Redesigning a minibinder against S-adenosylmethionine decarboxylase

The target is S-adenosylmethionine decarboxylase from a Myxococcales bacterium.

Target sequence: MIELGWHWIVDAFDCDPQRLADVALLTRLLGEVPDALGLRRVGEPQVHVDEAEEPLVVGLVLLAESHFSIHARPRQRVLHADLFSCARFDVERCLLQLSQAYGFSEHRAHFFERSLPRAPGASAR

Starting binder sequence: SNEELIEELREYVDDIAEAAEEDDVDEAADNMEDFDDFAEDLLDRIIEDGDKESFKELIRLVAEASKIYGRAERRAEERERQ

The predicted pose of the binder on its target:
């Protein structure tokens, strides 16, 4: 079985609301987190601020064969992050960098492999 | 040991808190920078050892330090606006 990549997702709670609202911080993290992991960025980060009733600051950046995204929700004090990469990476370093930036300790994370489906009647190896 | 390094990191948190209580935001910021540098070095050891309990404590201390410093930073900003 050839694995197509590694996916890490995290929900972080009780984050600092001013930092969650900080567009410059999110933009910097979209560069610094992949750089610290040795993941090559493609192009510039894209960041959007939705000023609706419940504000949202969201950003993403392309990586060579993957992506990294952050959804920051200041009123709920919640951060949602998604990192996909064809190369395996240190999830602990990802979490440390995000915690340093947003000031959380409580989180729920998942780390899993992405794979091709098995053909009918074939065995996995 | 990672436990000894965690205790050393906690001393940085105490230094940040003391500076914040004295409204010395510049000193709190210097202490926070030292904290962050130390935390990153400690993470390297925690990853090598596979020490999940120390990792949880590291993240807890990071959140504690960040909360203390964030409040001090906001207080200093409010004083400058007045």
């Amino acid at each position: 079985m050839i694995e197509l990549g590694w996916h890490w997702i995290v929900d972080a709670f009780d984050c600092d609301p001013q930092r969650l609202a900080d567009v410059a911080l999110l933009t910097r993290l979209l560069g610094e987190v992949p750089d610290a992991l040795g993941l090559r960025r493609v192009g510039e980060p894209q960041v959007h601020v939705d000023e609706a009733e419940e504000p949202l600051v969201v950003g993403l950046v392309l990586l060579a064969e993957s992506h990294f995204s952050i959804h920051a929700r200041p009123r709920q004090r919640v951060l949602h992050a998604d990192l996909f990469s064809c190369a395996r990476f240190d999830v602990e370093r990802c979490l440390l960098q995000l915690s340093q930036a947003y000031g959380f300790s409580e989180h729920r994370a998942h780390f899993f492999e992405r794979s091709l489906p098995r053909a009918p009647g074939a065995s996995a190896r | 040991s990672n436990e000894e390094l965690i205790e050393e990191l906690r001393e940085y948190v105490d230094d940040i808190a003391e500076a914040a209580e004295e409204d010395d935001v510049d000193e709190a910021a210097d202490n926070m920078e030292d904290f962050d540098d130390f935390a990153e070095d400690l993470l390297d050891r925690i990853i090598e050892d596979g020490d999940k309990e120390s990792f949880k404590e590291l993240i807890r201390l990071v959140a504690e330090a960040s909360k203390i410093y964030g409040r001090a930073e906001r207080r200093a900003e409010e004083r400058e606006r007045q």

All structures and effects on binding described here come from computer prediction, not laboratory measurement.

Round 1 makes two swaps in the starting binder, which serves as the template until a variant improves on it: A to R at position 39 and L to F at position 58. A39, in the second helix, grazes the target's L96 and Q100, while L58, in the third, rests against L96. The prediction is a far worse binder. No reliable bound arrangement emerges, possibly because larger side chains crowd the space around L96.

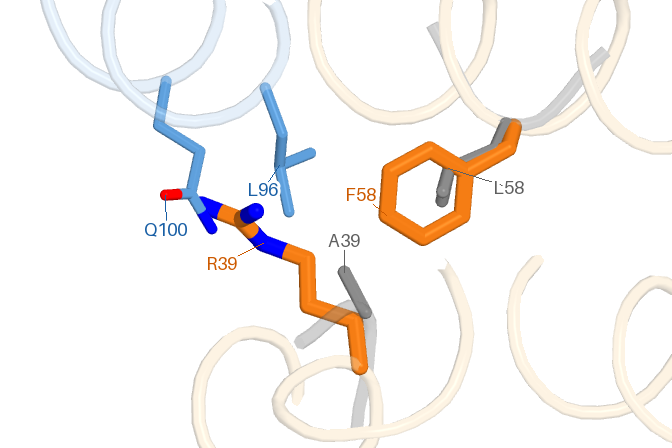
The swaps at 39 and 58 overlaid on the template's pose near target L96 and Q100, with old side chains gray, new ones orange and target residues blue. Throughout, dashed lines are the polar contacts of just the one model drawn; the text goes by what most predictions agree on, which may be fewer bonds.

Round 2 swaps I to Y at position 59 and R to F at position 60, both in the third helix. I59 nestles among the target's L95, L96, S99 and S105, and R60 just reaches S105. This variant is predicted to underperform the template by a wide margin. Its placement is uncertain, though a rigid tyrosine ring may fit poorly where isoleucine sat.

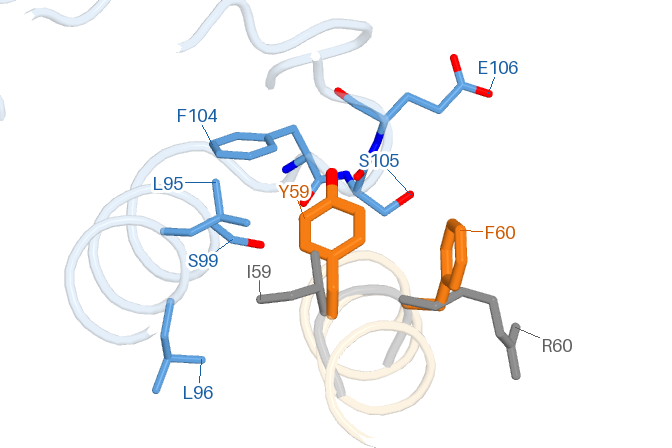
The swaps at 59 and 60 overlaid on the template's pose near target L95, L96, S99 and S105.

Round 3 swaps D to E at position 36 and R to M at position 74. D36 hydrogen-bonds to the target's Q100. At the far end of the interface, R74 forms a salt bridge with the target's D16 and both touches and hydrogen-bonds to Q18. Modelled binding trails the template's badly, with no dependable pose. Methionine cannot replace arginine's charge, and the longer glutamate may be misplaced for Q100.

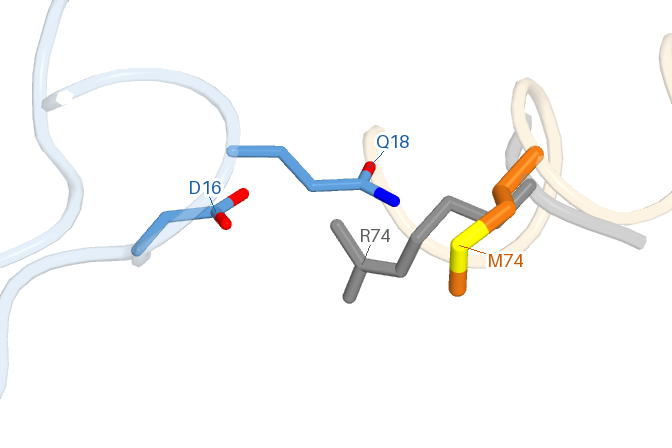
R to M at position 74, with target D16 and Q18.

Round 4 swaps I to K at position 47 and G to A at position 70. I47 lies against the target's acidic D90 and E92, whereas G70 has no lasting contact. Affinity is estimated to be higher, and this variant becomes the template. K47 keeps both contacts and adds a salt bridge to D90, while A70 brushes the target's D16 and R19. Binder residues S66 and K67 also gain hydrogen bonds to the target's backbone, and V62 replaces L58 against L96. Lysine suits an acidic patch and alanine favors a helix more than glycine does, so either swap could contribute.

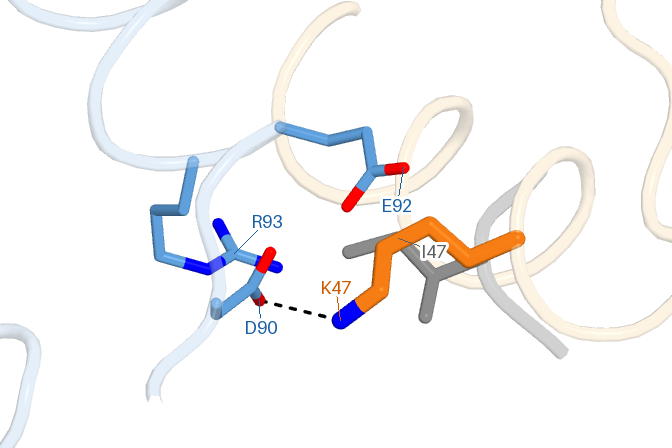
I to K at position 47, with target D90, E92 and R93.

Round 5 swaps A to N at position 39 and A to M at position 63. A39 lightly touches the target's L96, and A63 sits against its loop at G103, F104 and S105. With these swaps, the binder is expected to hold the target much less tightly. It finds no convincing placement, perhaps because methionine needs more room than the loop allows.

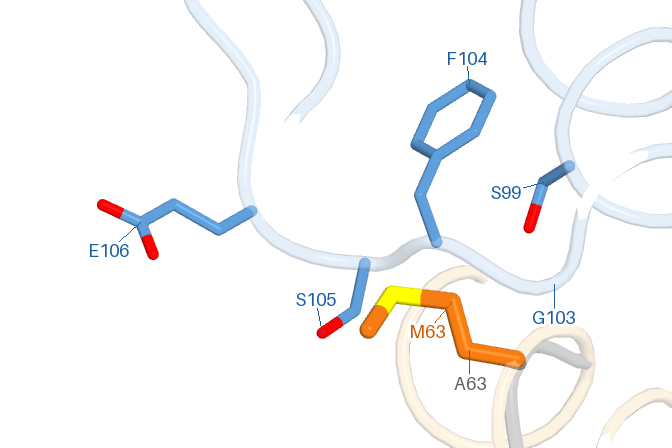
A to M at position 63, overlaid on the template's pose beside target G103, F104 and S105.

Round 6 swaps L to F at position 43 and R to L at position 60. L43 packs against E92, R93 and L96 on a target helix, while R60 skims S105. The result is probably a worse binder. F43 meets the same residues, and L60 only brushes S105 and E106. Despite some new contacts elsewhere, the binder's I59 and A63 lose S105, and D36 loses its hydrogen bond to Q100. The bulkier ring may shift how the binder sits.

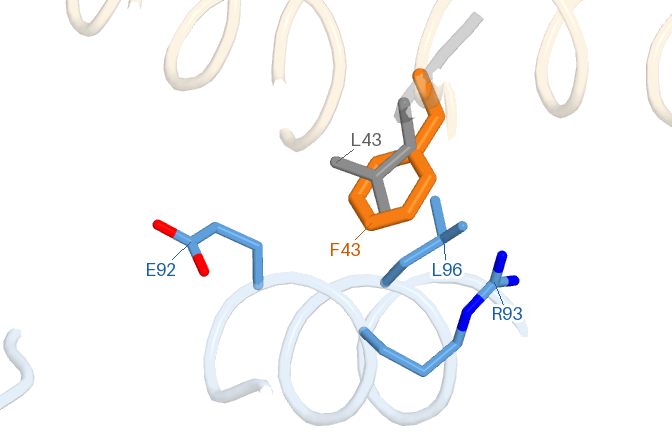
L to F at position 43, with target E92, R93 and L96.

Round 7 swaps L to A at position 43 and S to L at position 66. L43 covers the target's E92, R93 and L96, and S66 hydrogen-bonds to the backbone of its Q100. In the prediction, this binder falls far short of the template and has no trustworthy pose. Alanine probably leaves a gap over L96, while leucine at 66 adds bulk and gives up the hydroxyl.

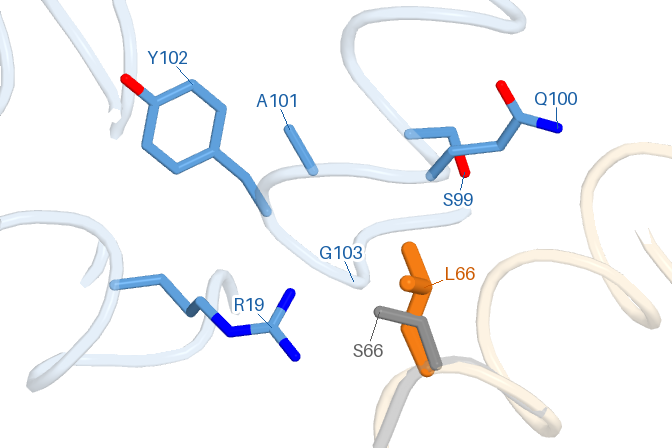
S to L at position 66, overlaid on the template's pose near target R19, Q100 and G103.

Round 8 swaps I to L at position 59 and S to T at position 66. I59 contacts the target's L95, L96, S99 and S105, and S66 bonds to the Q100 backbone. Predicted binding surpasses the template's, so both swaps are carried forward. L59 touches just L96 and S105, T66 leans on G103 instead of making the backbone bond, and the binder's D36 now packs against Q100. These contacts do not readily explain the gain, although leucine's shape may sit more comfortably here.

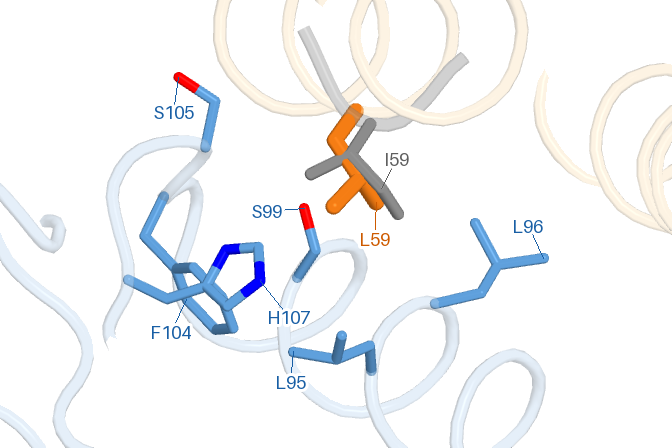
I to L at position 59, with target L95, L96, S99 and S105.

Round 9 swaps F to L at position 55 and L to V at position 59. F55 lies on the target's E92 and L95, and L59 on L96 and S105. The estimated affinity is much lower than the template's. L55 reaches only L95, V59 shifts to L95 and F104, and the binder's K67 loses a hydrogen bond to the G103 backbone. Shrinking both side chains probably leaves this hydrophobic patch underfilled.

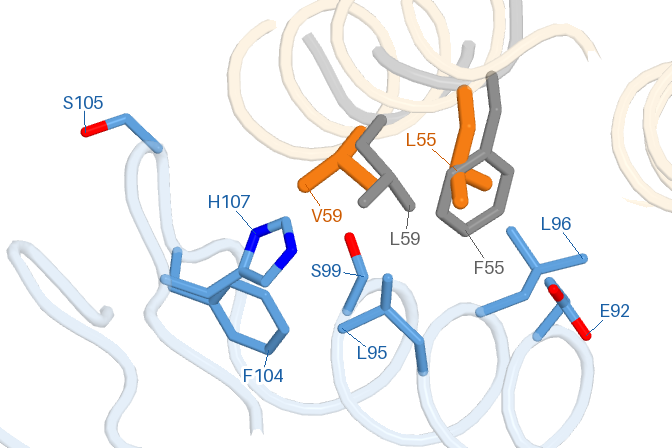
The swaps at 55 and 59, with target E92, L95, L96 and F104.

Round 10 swaps L to F at position 59 and V to A at position 62. L59 meets the target's L96 and S105, while V62 rests on S99 and Q100. The binder is then predicted to grip far less tightly. F59 contacts L95, S99, F104 and H107 instead, A62 barely reaches the target, and neighboring A63 loses F104 and S105. Adding bulk at one position apparently fails to make up for removing it a helical turn away.

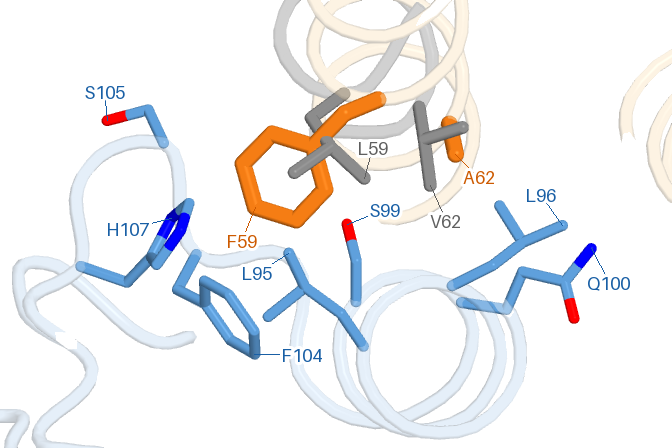
The swaps at 59 and 62, with target L95, S99, Q100, F104 and H107.

Round 11 swaps L to Y at position 43 and V to N at position 62. L43 sits over the target's E92, R93 and L96, and V62 over S99 and Q100. The model points to a much worse binder. Y43 keeps that packing and hydrogen-bonds to D90 and the R93 backbone, and N62 hydrogen-bonds to S99, but the binder's D36 loses Q100. New hydrogen bonds may not repay the cost of stripping water from polar groups.

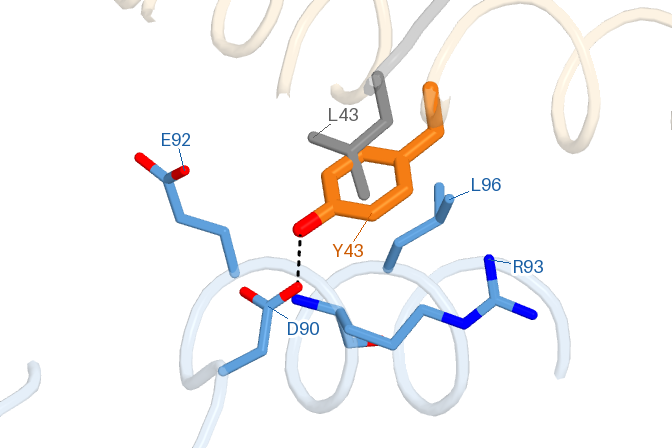
L to Y at position 43, with target D90, E92, R93 and L96.

Round 12 swaps K to G at position 47 and L to Q at position 59. K47 pairs with the target's D90 and touches E92, while L59 packs against L96 and S105. This design is computed to perform far below the template. G47 makes no stable contact, and Q59 touches L95 and hydrogen-bonds to H107 and the S105 backbone. Those bonds seem a poor trade for a salt bridge and leucine's hydrophobic packing.

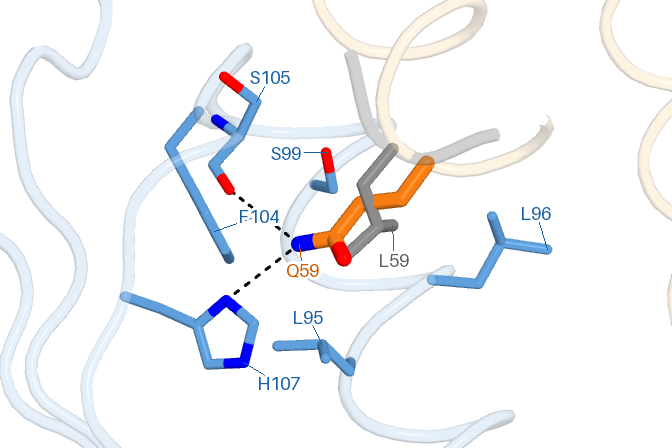
L to Q at position 59, with target L95, L96, S105 and H107.

Round 13 swaps E to D at position 40 and F to Y at position 55. E40 only grazes the target's R93, L96 and Q100, and F55 covers E92 and L95. Modelled binding resembles that of the template, which stays in place. D40 gains a salt bridge to R93 and hydrogen bonds to R93 and Q100. Y55 preserves the ring's packing and bonds to the E92 backbone. Competition from water may leave these extra bonds worth little.

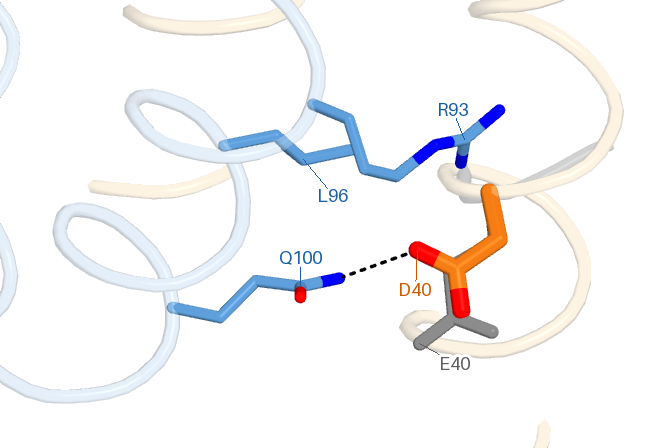
E to D at position 40, with target R93, L96 and Q100.

Round 14 swaps E to D at position 40 again, now with D to N at position 44. E40 has only glancing contacts, whereas D44 forms a salt bridge with the target's R93. Affinity is estimated to be close to the template's, and neither swap is kept. D40 again engages R93 and Q100, and N44 hydrogen-bonds to R93. The arginine still has an acidic partner, which may be why little changes.

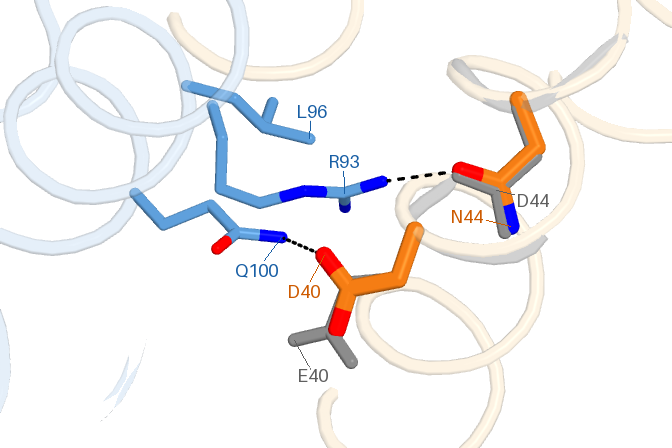
The swaps at 40 and 44, with target R93, L96 and Q100.

Round 15 swaps E to Y at position 40 and R to M at position 60. E40 lightly touches the target's R93, L96 and Q100, and R60 its S105. After these swaps, binding is expected to be much weaker. Y40 packs against R93, L96 and Q97, and M60 against S105, but the binder's D44 loses its salt bridge. The ring may disturb R93, which is left without an acidic partner.

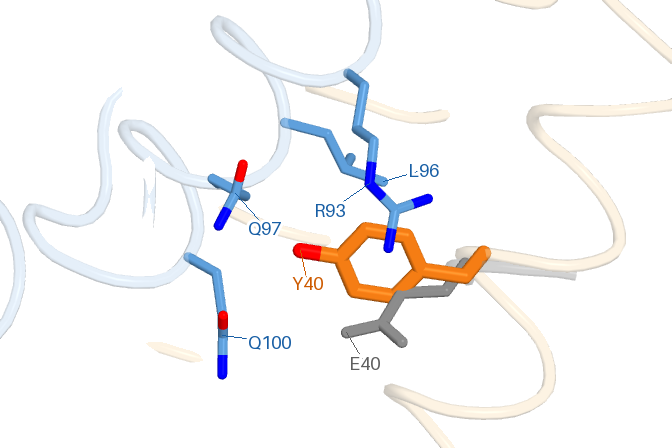
E to Y at position 40, with target R93, L96, Q97 and Q100.

Round 16 swaps L to Y at position 43 and F to K at position 55. Both old residues touch the target's E92, with L43 also on R93 and L96, and F55 on L95. This is probably a weaker binder. Y43 hydrogen-bonds to E92 and K55 forms a salt bridge with it, but they let go of R93 and L95, respectively, and the binder's L59 loses L96. Polar bonds again appear unable to replace hydrophobic packing.

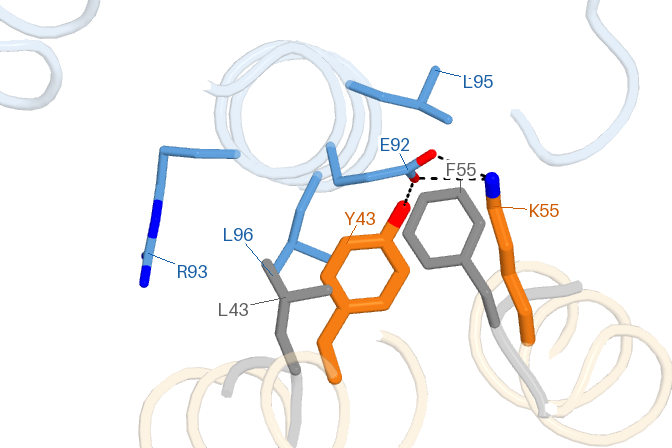
The swaps at 43 and 55, with target E92, R93, L95 and L96.

Round 17 swaps A to P at position 63 and R to I at position 74. A63 adjoins the target's F104 and S105, and R74 bonds to D16 and Q18. The variant is predicted to underperform the template severely. P63 still meets the loop, but I74 merely touches Q18, and the binder's L59 loses L96 and S105. Proline may distort the third helix, and isoleucine cannot supply arginine's polar bonds.

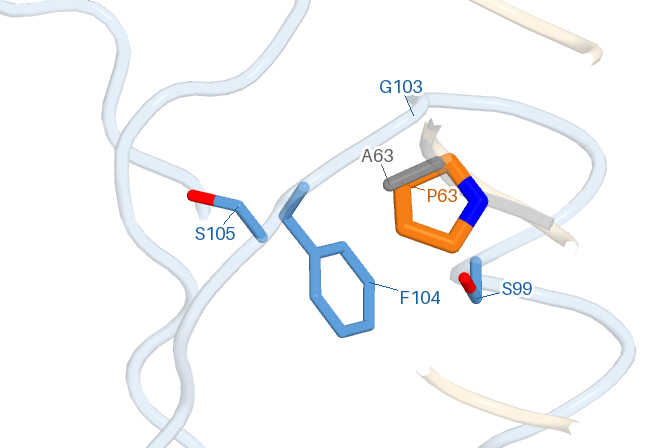
A to P at position 63, with target S99, G103, F104 and S105.

Round 18 swaps F to Y at position 55 and E to Q at position 73. F55 lies against the target's E92 and L95, and E73 forms a salt bridge with R19. Computed binding is about level with the template's, so the template stands. Y55 again keeps the packing and bonds to the E92 backbone, while Q73 hydrogen-bonds to R19. Both seem similar enough to stand in for the originals.

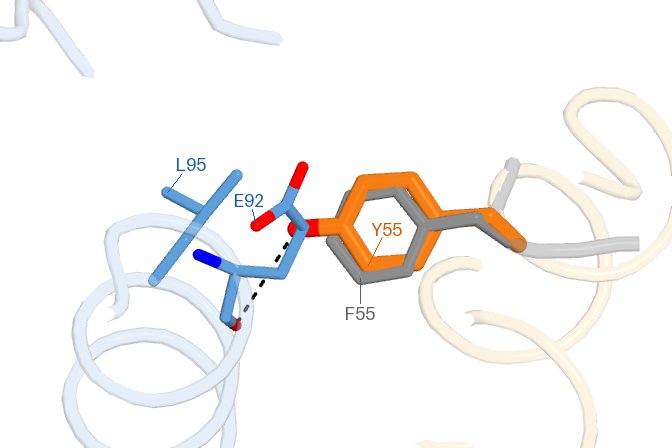
F to Y at position 55, with target E92 and L95.

The best design is the one from round 8, which is predicted to bind far better than the start, in a confidently modelled complex. It carries I to K at position 47, I to L at 59, S to T at 66 and G to A at 70.

Final binder sequence: SNEELIEELREYVDDIAEAAEEDDVDEAADNMEDFDDFAEDLLDRIKEDGDKESFKELLRLVAEATKIYARAERRAEERERQ

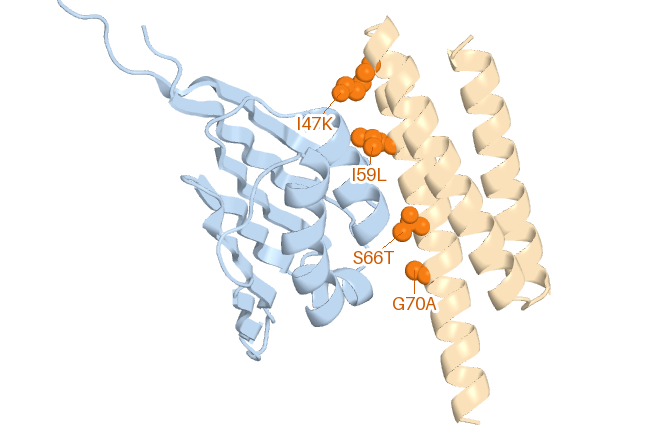
The whole final complex, with the target pale blue, the binder pale orange and side chains that differ from the start as orange spheres.

Because every swap came paired with another, preferences at single positions remain inferences. The predictions favor well-fitted hydrophobic side chains over the target helix from E92 to Q100: leucine at binder positions 43 and 59, phenylalanine or tyrosine at 55, and valine at 62. Beside the target's G103 to S105 loop they favor small residues, alanine at 63 and threonine at 66.

Around this core, the favored design matches charges. Binder K47 faces D90, K67 faces D14, and R74 engages D16 and Q18, while D36 hydrogen-bonds to Q100. The target's R93 appears to want an acid at binder position 44 or 40, and its R19 accepts glutamate or glutamine at 73.

The predictions argue against aromatic rings at 43 and 59, shrinking the core side chains or making them polar, enlarging A39, and placing methionine or proline at 63. Every variant that replaces R60 or R74 with a hydrophobic residue also fares worse. Throughout, keeping the core packing seems to matter more for predicted binding than adding hydrogen bonds.